Engineer: The binder covers a patch of strands, flanked by a short helix and loops, on a Spore coat protein U domain-containing protein from Agaricomycetes.

The target sequence is: MQLPFSTAIGILAAFSAVATPVAAQSCPQAAQFGVVIVSPTTLSPGDTFTVNANFTCAAQLGVNPQYTDYYIEVPVNNNGHEPPILLARRTLDASSATPLLDSFTMQLPYAYYFANTGYVVMLETTYPVTGTNGSPYSVVGGVEAPITITNI

The starting minibinder is: MIIIKREDIKEVEIYPDMIVLNVKDKDGNSYQVIIYNTGRVRVRVKLSDGDKWFVDLQNPEIRIV

Predicted starting complex, target first:
Amino acid sequence: MQLPFSTAIGILAAFSAVATPVAAQSCPQAAQFGVVIVSPTTLSPGDTFTVNANFTCAAQLGVNPQYTDYYIEVPVNNNGHEPPILLARRTLDASSATPLLDSFTMQLPYAYYFANTGYVVMLETTYPVTGTNGSPYSVVGGVEAPITITNI
Amino acid sequence: MIIIKREDIKEVEIYPDMIVLNVKDKDGNSYQVIIYNTGRVRVRVKLSDGDKWFVDLQNPEIRIV
């Protein structure tokens, strides 16, 4: 590409012709908050596990995450009243080549866990929205990945 | 603003720190509106196709119609 970006309006048309395959990419609404995957999904306290999050669909759906927080939570039937356990508090920089993917590895905390409980890794994504007079404000939404906690 | 049809509310759960409205619309979409005593409201959405997420709102207006 000799004139990288200024080859120019024909390039926009050529970009159009090549870029139409991206239109086949379907993003479910949940993916606006990211897609979170945990490995392995069966864990004991002290086990090493990795969290991967993909924000490609967030960008395509117009969500620009500022902060991403990861918790262990019991989102349904939390009869033990377990508070969220913070795993990681992270940021995304949309100007960086890597901010569409996030990854970290840690040990499952030695917290108090109960049997037969629906634990998840919850990704909570904080993002700006346009306010009533055009001033932005931040809101939170999120997605979850189920895990099983054993040897408790 | 959250607008909920009265007939779509299937269950109300009352706890010391929150009220949960379990809502199901005619298209099979499920919503769980969790109203905390702090004024935070979490809406958990599960569409009929299984797609699910949540959003948090602070002191939203809730109208039951």
């Amino acid at each position: 590409m000799q004139l990288p970006f200024s080859t120019a309006i024909g390039i926009l048309a050529a970009f159009s012709a090549v870029a139409t395959p991206v239109a086949a990419q379907s993003c479910p609404q949940a993916a606006q908050f990211g897609v979170v995957i945990v490995s392995p999904t069966t864990l004991s306290p002290g086990d090493t596990f990795t969290v991967n999050a993909n924000f490609t669909c967030a960008a395509q759906l117009g969500v620009n995450p500022q902060y991403t927080d990861y918790y262990i939570e019991v989102p349904v039937n939390n009869n033990g009243h377990e508070p969220p356990i913070l795993l990681a508090r992270r940021t995304l920089d949309a100007s960086s080549a890597t901010p569409l993917l996030d990854s970290f590895t840690m040990q499952l905390p030695y917290a108090y866990y109960f049997a037969n409980t629906g634990y998840v890794v919850m990704l909570e994504t904080t993002y700006p929205v346009t306010g009533t007079n055009g001033s932005p404000y931040s809101v939170v939404g999120g997605v979850e990945a189920p895990i099983t906690i054993t040897n408790i | 603003m959250i607008i909920i049809k009265r007939e779509d509310i299937k269950e109300v759960e009352i706890y010391p720190d929150m009220i949960v409205l379990n809502v199901k619309d005619k298209d099979g979409n499920s919503y769980q509106v969790i109203i905390y005593n702090t004024g935070r409201v979490r809406v958990r959405v599960k569409l009929s196709d299984g797609d699910k997420w949540f959003v948090d709102l602070q002191n939203p207006e809730i109208r039951i119609v």

How do they meet?

Analyst: All structures and binding outcomes here are computed predictions, not measurements. The binder's sixth strand pairs with the target backbone at Val140 and Gly142. From the binder's fifth strand, Arg42 forms salt bridges with target Glu73 and Glu124, and Arg44 with target Glu144.

Engineer: What comes of the first step on the binder, serine in place of Ile3 and glutamine in place of Asp56?

Analyst: Predicted binding is reduced. Ile3 has no steady contact, while Asp56 bonds to target Val140 through its backbone. The variant cannot be placed reliably, so the cause is unclear.

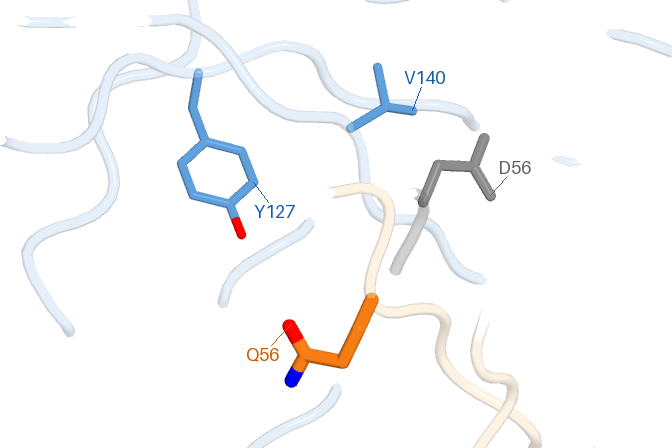
Glutamine (new, orange) in place of Asp56 (old, gray), with target Tyr127 and Val140 in blue. Only one of the repeated predictions is pictured each time, with dashes for its possible hydrogen bonds; only those that persist from model to model count as bonds in the text.

Engineer: And glutamate in place of Asp25 with asparagine in place of Leu47?

Analyst: The pair comes out behind in the prediction. Asp25 has no lasting partner and Leu47 only grazes target Gln29, which doesn't explain why the variant's position becomes uncertain.

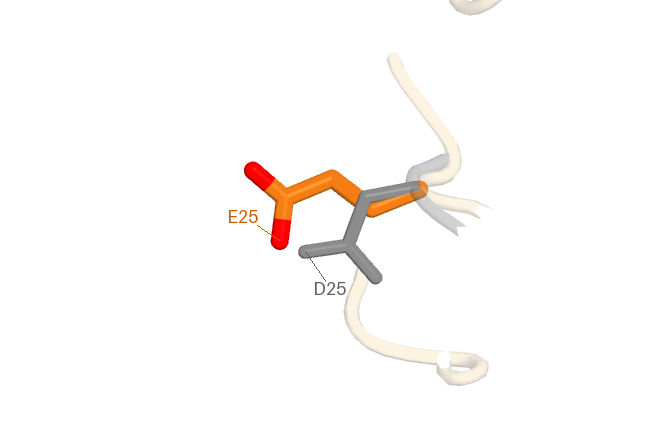
Glutamate in place of Asp25, with no target residue close enough to draw.

Engineer: What about lysine in place of Met18, threonine in place of Ile19 and phenylalanine in place of Trp53?

Analyst: Predicted binding is improved, and this becomes the working design. Positions 18 and 19, on the third strand, start without contacts; Lys18 now hydrogen-bonds to the backbone of target Val76. Phe53 keeps tryptophan's seat on target Gln29, Ala30 and Phe33 and adds Phe15. The binder shifts, bringing its Tyr15 and Pro16 onto the target's Val76 loop but losing the bridge to target Glu73. Wider loop coverage may help, though no mutation is isolated.

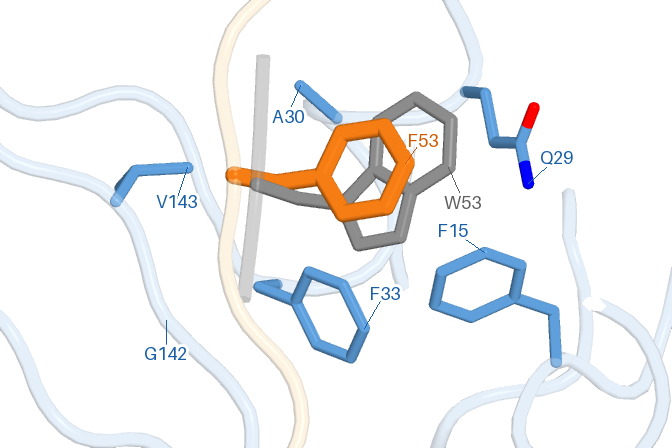
Phenylalanine in place of Trp53, among target Phe15, Gln29, Ala30 and Phe33.

Engineer: Suppose we put arginine in place of Met1, tyrosine in place of Arg44, glutamine in place of Phe54 and tryptophan in place of Asp56?

Analyst: Computed binding goes down sharply, and no dependable arrangement emerges. This removes Arg44's charge beside target Glu144 and Phe54's ring over target Met122, Glu124, Gly141 and Gly142. Either loss could matter.

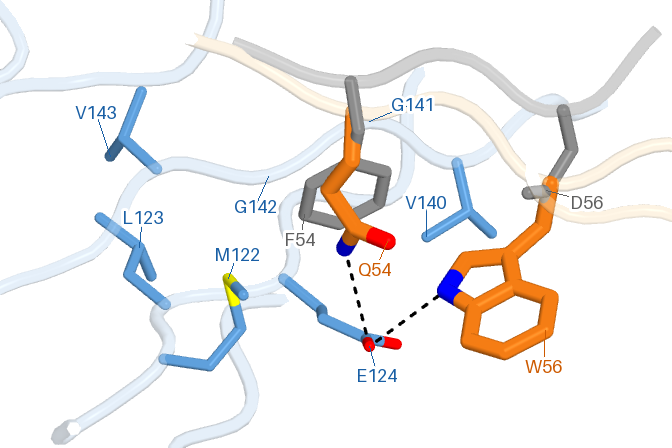
Glutamine in place of Phe54 and tryptophan in place of Asp56, near target Met122, Glu124 and Val140.

Engineer: How about glutamate in place of Leu47 and glycine in place of Gln58?

Analyst: The modelled interaction gets much weaker, with the binder's placement unresolved. Leu47 hardly meets the target, but Gln58 rests against target Tyr137. Glycine removes that side chain and may loosen the sixth strand.

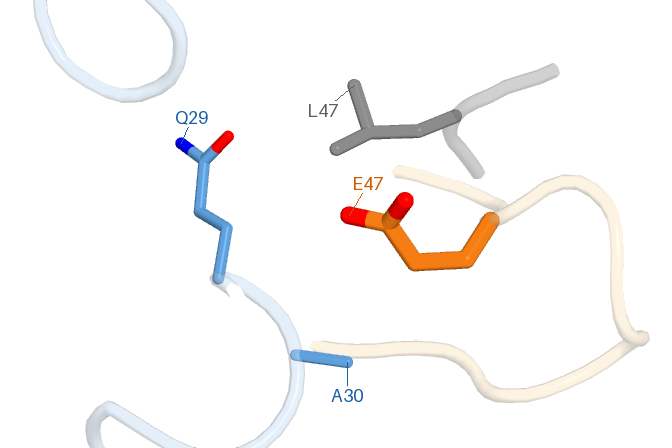
Glutamate in place of Leu47, near target Gln29 and Ala30.

Engineer: And asparagine in place of Leu47 alone?

Analyst: It comes out ahead in the prediction and is kept. A glancing contact with target Gln29 becomes a hydrogen bond, plausibly because the two amides suit each other. The binder shifts, giving up target Phe15 and a hydrogen bond to target Ala30.

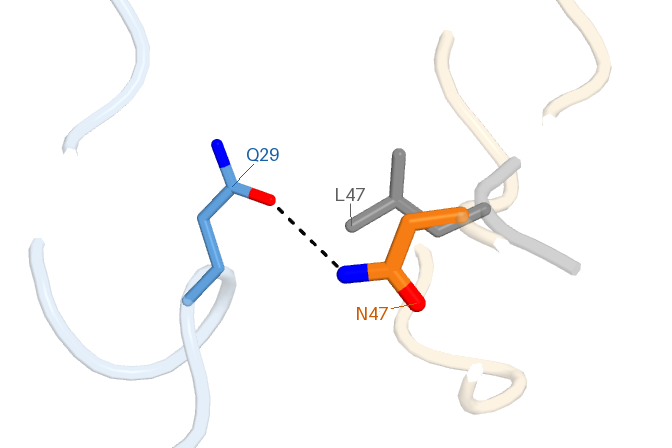
Asparagine in place of Leu47, beside target Gln29.

Engineer: What follows from isoleucine in place of Tyr31, phenylalanine in place of Val45 and isoleucine in place of Phe53?

Analyst: That variant is far less likely to bind, by the model, and its contacts can't be trusted. Of the old residues, only Phe53 has substantial contacts, so losing its ring beside target Phe33 is one suspect.

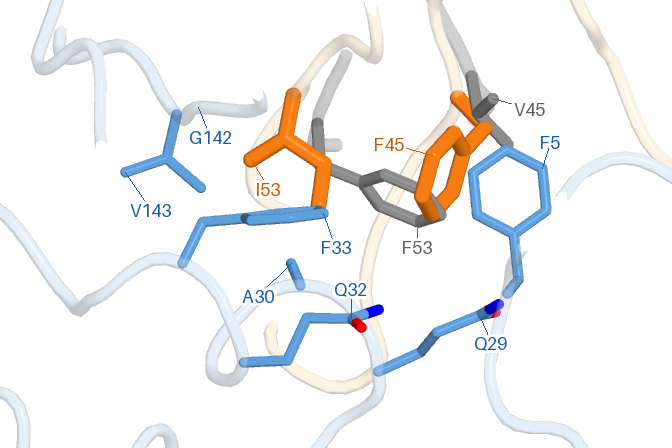
Isoleucine in place of Phe53 and phenylalanine in place of Val45, with target Phe5, Ala30 and Phe33.

Engineer: Then threonine in place of Gln32, asparagine in place of Arg42 and histidine in place of Phe54?

Analyst: Predicted binding is greatly reduced, with no clear docking position. Neutral asparagine cannot replace Arg42's salt bridge to target Glu124, and histidine may be too polar for Phe54's place on target Met122.

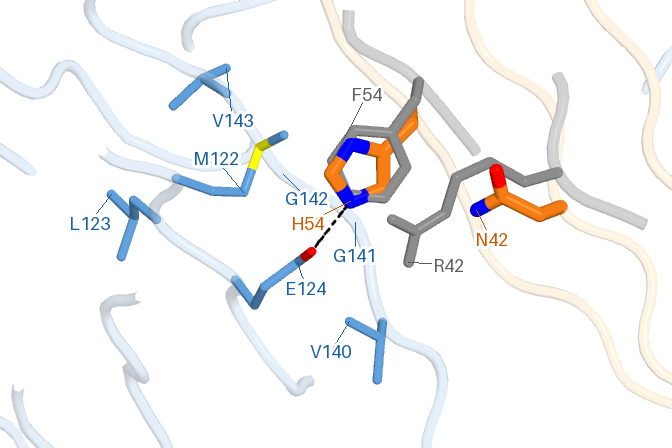
Histidine in place of Phe54 and asparagine in place of Arg42, near target Met122 and Glu124.

Engineer: What of leucine in place of Ile2, methionine in place of Tyr15, isoleucine in place of Val20 and methionine in place of Val45?

Analyst: They come out far behind in the prediction, and the binder has no settled location. Tyr15's ring against target Val76 and Asn77 is gone. The other positions have little or no contact, though changing them could disturb the binder's own sheet.

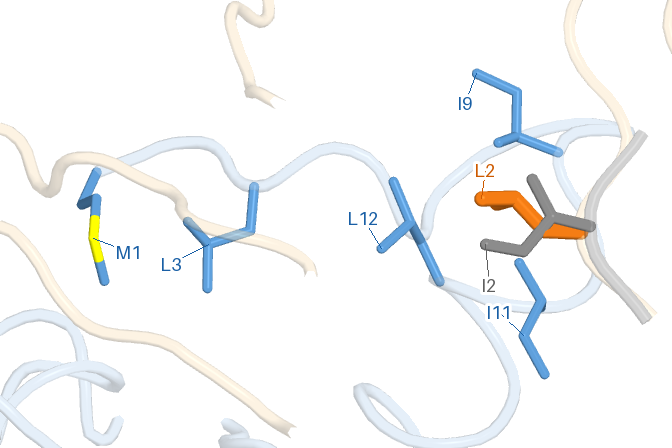
Leucine in place of Ile2, near target Met1, Leu3 and Ile11.

Engineer: And tryptophan in place of Tyr15, alanine in place of Arg44 and methionine in place of Phe54?

Analyst: Computed binding drops steeply. Met54 retains phenylalanine's contacts, but Ala44 loses target Pro75, Val76 and Glu144, and Trp15 merely brushes target Asn79. The lost loop contacts and salt bridge seem the likelier causes.

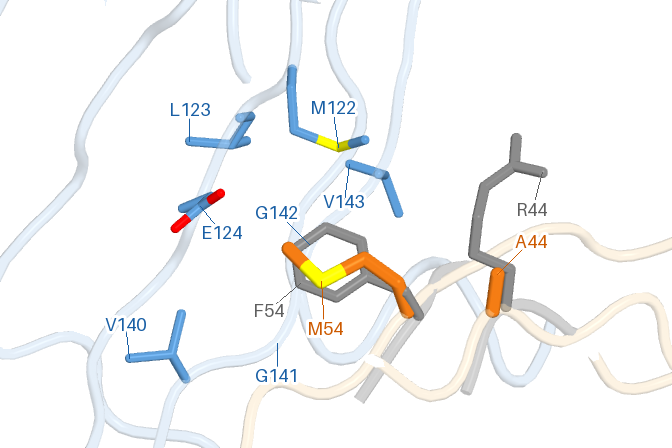
Methionine in place of Phe54 and alanine in place of Arg44, with target Met122, Glu124 and Gly142.

Engineer: How about glutamine in place of Met1, lysine in place of Tyr15, tyrosine in place of Asn47 and methionine in place of Phe53?

Analyst: The modelled interaction gets far weaker. Gln1 gains backbone bonds to target Ser6 and Thr7, and Met53 stays on the helix. However, Tyr47 loses the hydrogen bond to target Gln29, and Lys15 and Lys18 are off target Val76, which may outweigh the gains.

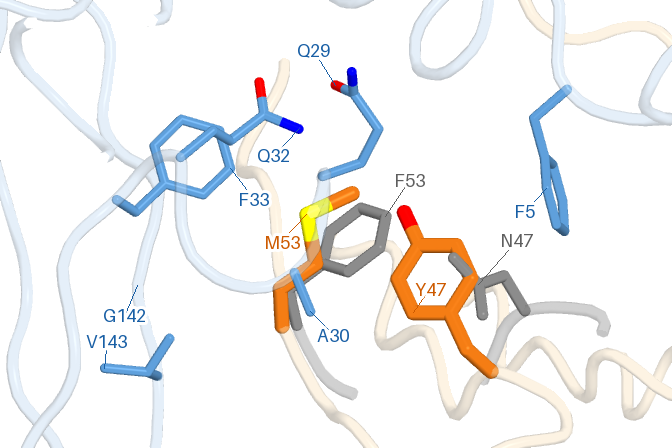
Methionine in place of Phe53 and tyrosine in place of Asn47, by target Gln29, Ala30 and Phe33.

Engineer: What happens with asparagine in place of Ile2, leucine in place of Tyr31 and glutamate in place of Lys52?

Analyst: Predicted binding is essentially unchanged, so the working design stays. Asn2 settles against target Gly10 and Ile11, while positions 31 and 52 remain marginal, which may be why the charge reversal is tolerated.

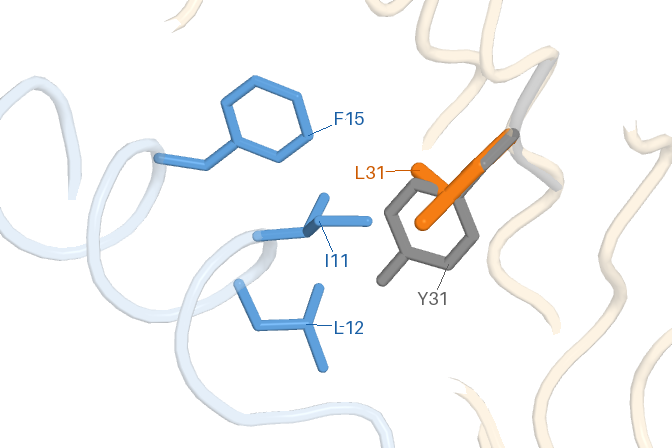
Leucine in place of Tyr31, near target Ile11, Leu12 and Phe15.

Engineer: And serine in place of Ile3 with lysine in place of Arg40?

Analyst: Computed binding goes up, and both carry forward. Ser3 gains only a faint touch on target Thr7, and position 40 has no steady partner before or after, so contacts don't explain the gain.

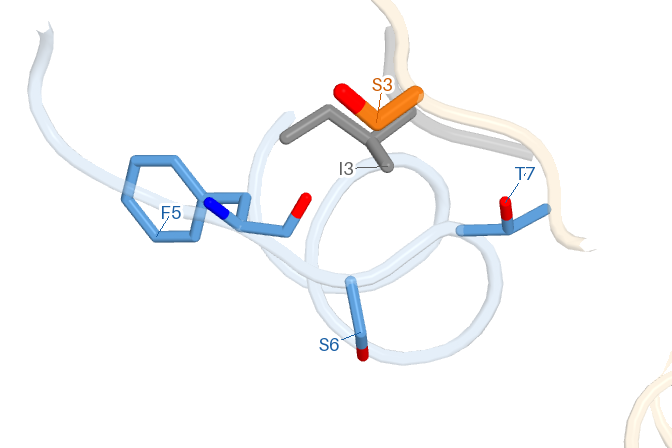
Serine in place of Ile3, near target Phe5, Ser6 and Thr7.

Engineer: What does glutamate in place of Asp25 do by itself?

Analyst: It makes binding less likely, by the model. Glu25 newly skims target Ser6, but the binder shifts, and its Asn47 and Asp51 lose their hydrogen bonds to target Gln29, probably a poor exchange.

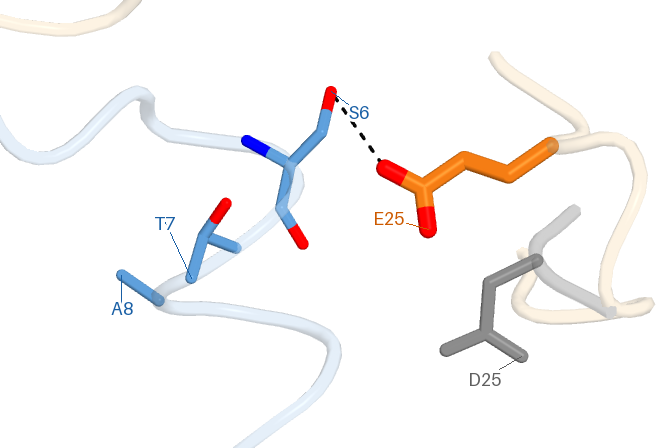
Glutamate in place of Asp25, near target Ser6, Thr7 and Ala8.

Engineer: And glutamate in place of Asp25 together with lysine in place of Ser48, glutamine in place of Asp56 and glutamate in place of Arg63?

Analyst: The modelled interaction gets stronger, and all four join the working design. Gln56 keeps the backbone bond to target Val140 while removing a negative charge near target Glu124, plausibly easing repulsion. As the binder shifts, its Glu25 and Ser3 hydrogen-bond to the backbone of target Met1 and Gln2, respectively. Lys48 and Glu63 make no steady contact. Since Glu25 and Gln56 also appear in losing steps, credit belongs to the combination.

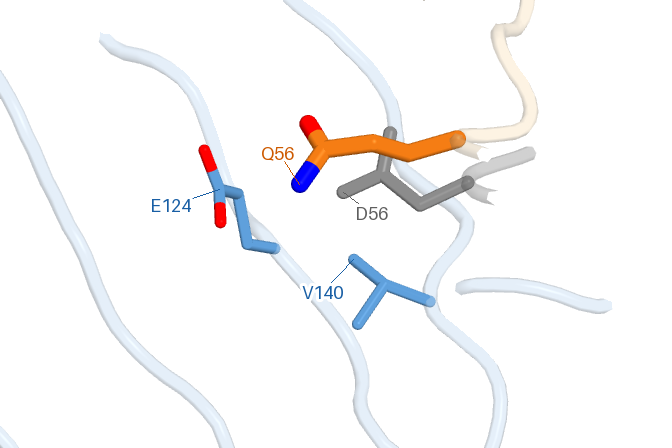
Glutamine in place of Asp56, beside target Glu124 and Val140.

Engineer: What about aspartate in place of Glu25 and tyrosine in place of Phe53?

Analyst: Predicted binding is reduced. The shorter Asp25 loses the bond to target Met1, and binder Asp17 loses one to target Asn78. Tyr53 keeps phenylalanine's contacts, though a cost from its hydroxyl can't be excluded.

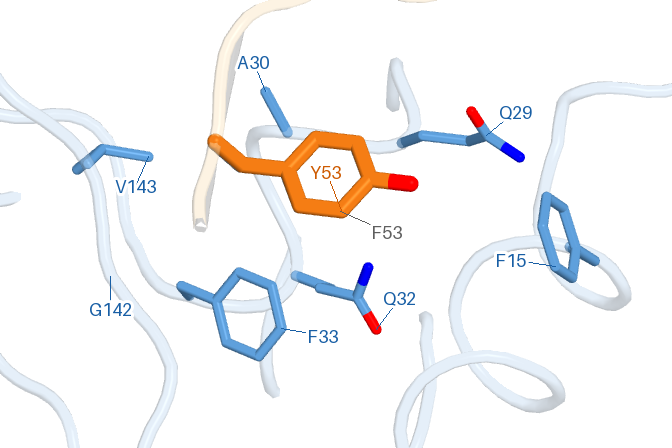
Tyrosine in place of Phe53, among target Gln29, Ala30 and Phe33.

Engineer: And methionine in place of Ile4 with glutamate in place of Arg44?

Analyst: Computed binding falls a long way, and the binder sits differently. Met4 loses isoleucine's contact with target Met1. Glu44 forfeits the salt bridge to target Glu144 and probably repels it.

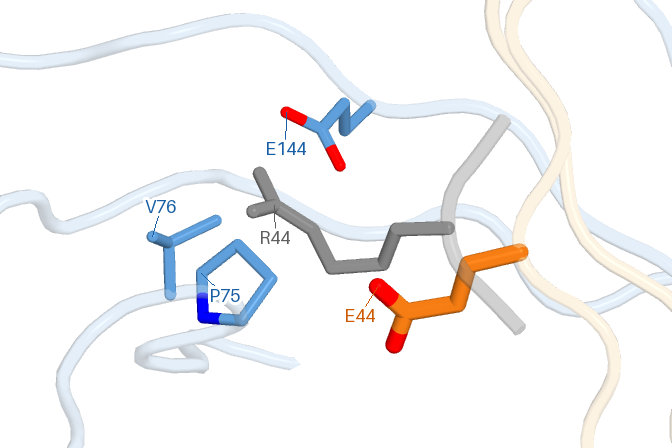
Glutamate in place of Arg44, with target Pro75, Val76 and Glu144.

Engineer: Which design is best overall?

Analyst: The one from step fifteen, far ahead of the start in the prediction and with a confidently modelled interface: MISIKREDIKEVEIYPDKTVLNVKEKDGNSYQVIIYNTGKVRVRVKNKDGDKFFVQLQNPEIEIV

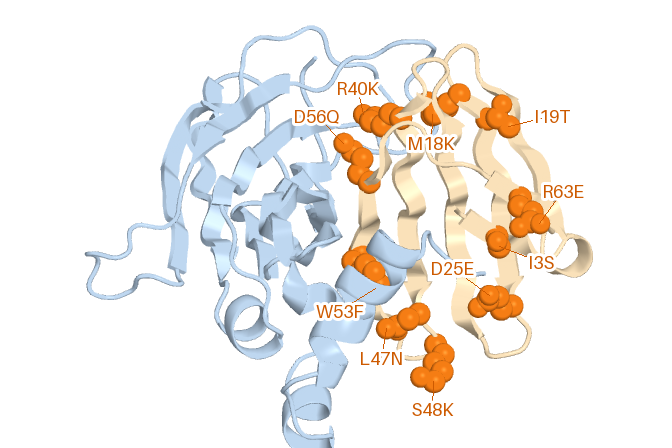
The final complex, with the target pale blue, the binder pale orange and side chains that differ from the start as orange spheres.

Engineer: So what does this target want from a binder?

Analyst: The predictions favor a strand paired with target Val140 and Gly142, carrying Phe53 against the target helix, Phe54 over target Met122 and, in the final combination, neutral Gln56. They favor positive Arg42 and Arg44 facing the target's glutamates, and Asn47 bonding to target Gln29, the only gain traced to a single mutation. Around that core, binder Tyr15 and Lys18 hold the target's Val76 loop, while binder Ser3, Ile4 and Glu25 engage the start of the target chain.

They disfavor removing those arginines or replacing Tyr15, Phe53 or Phe54, although that evidence comes from grouped mutations. Glu25 is also disfavored when introduced alone, so it is best judged with the mutations that accompany it.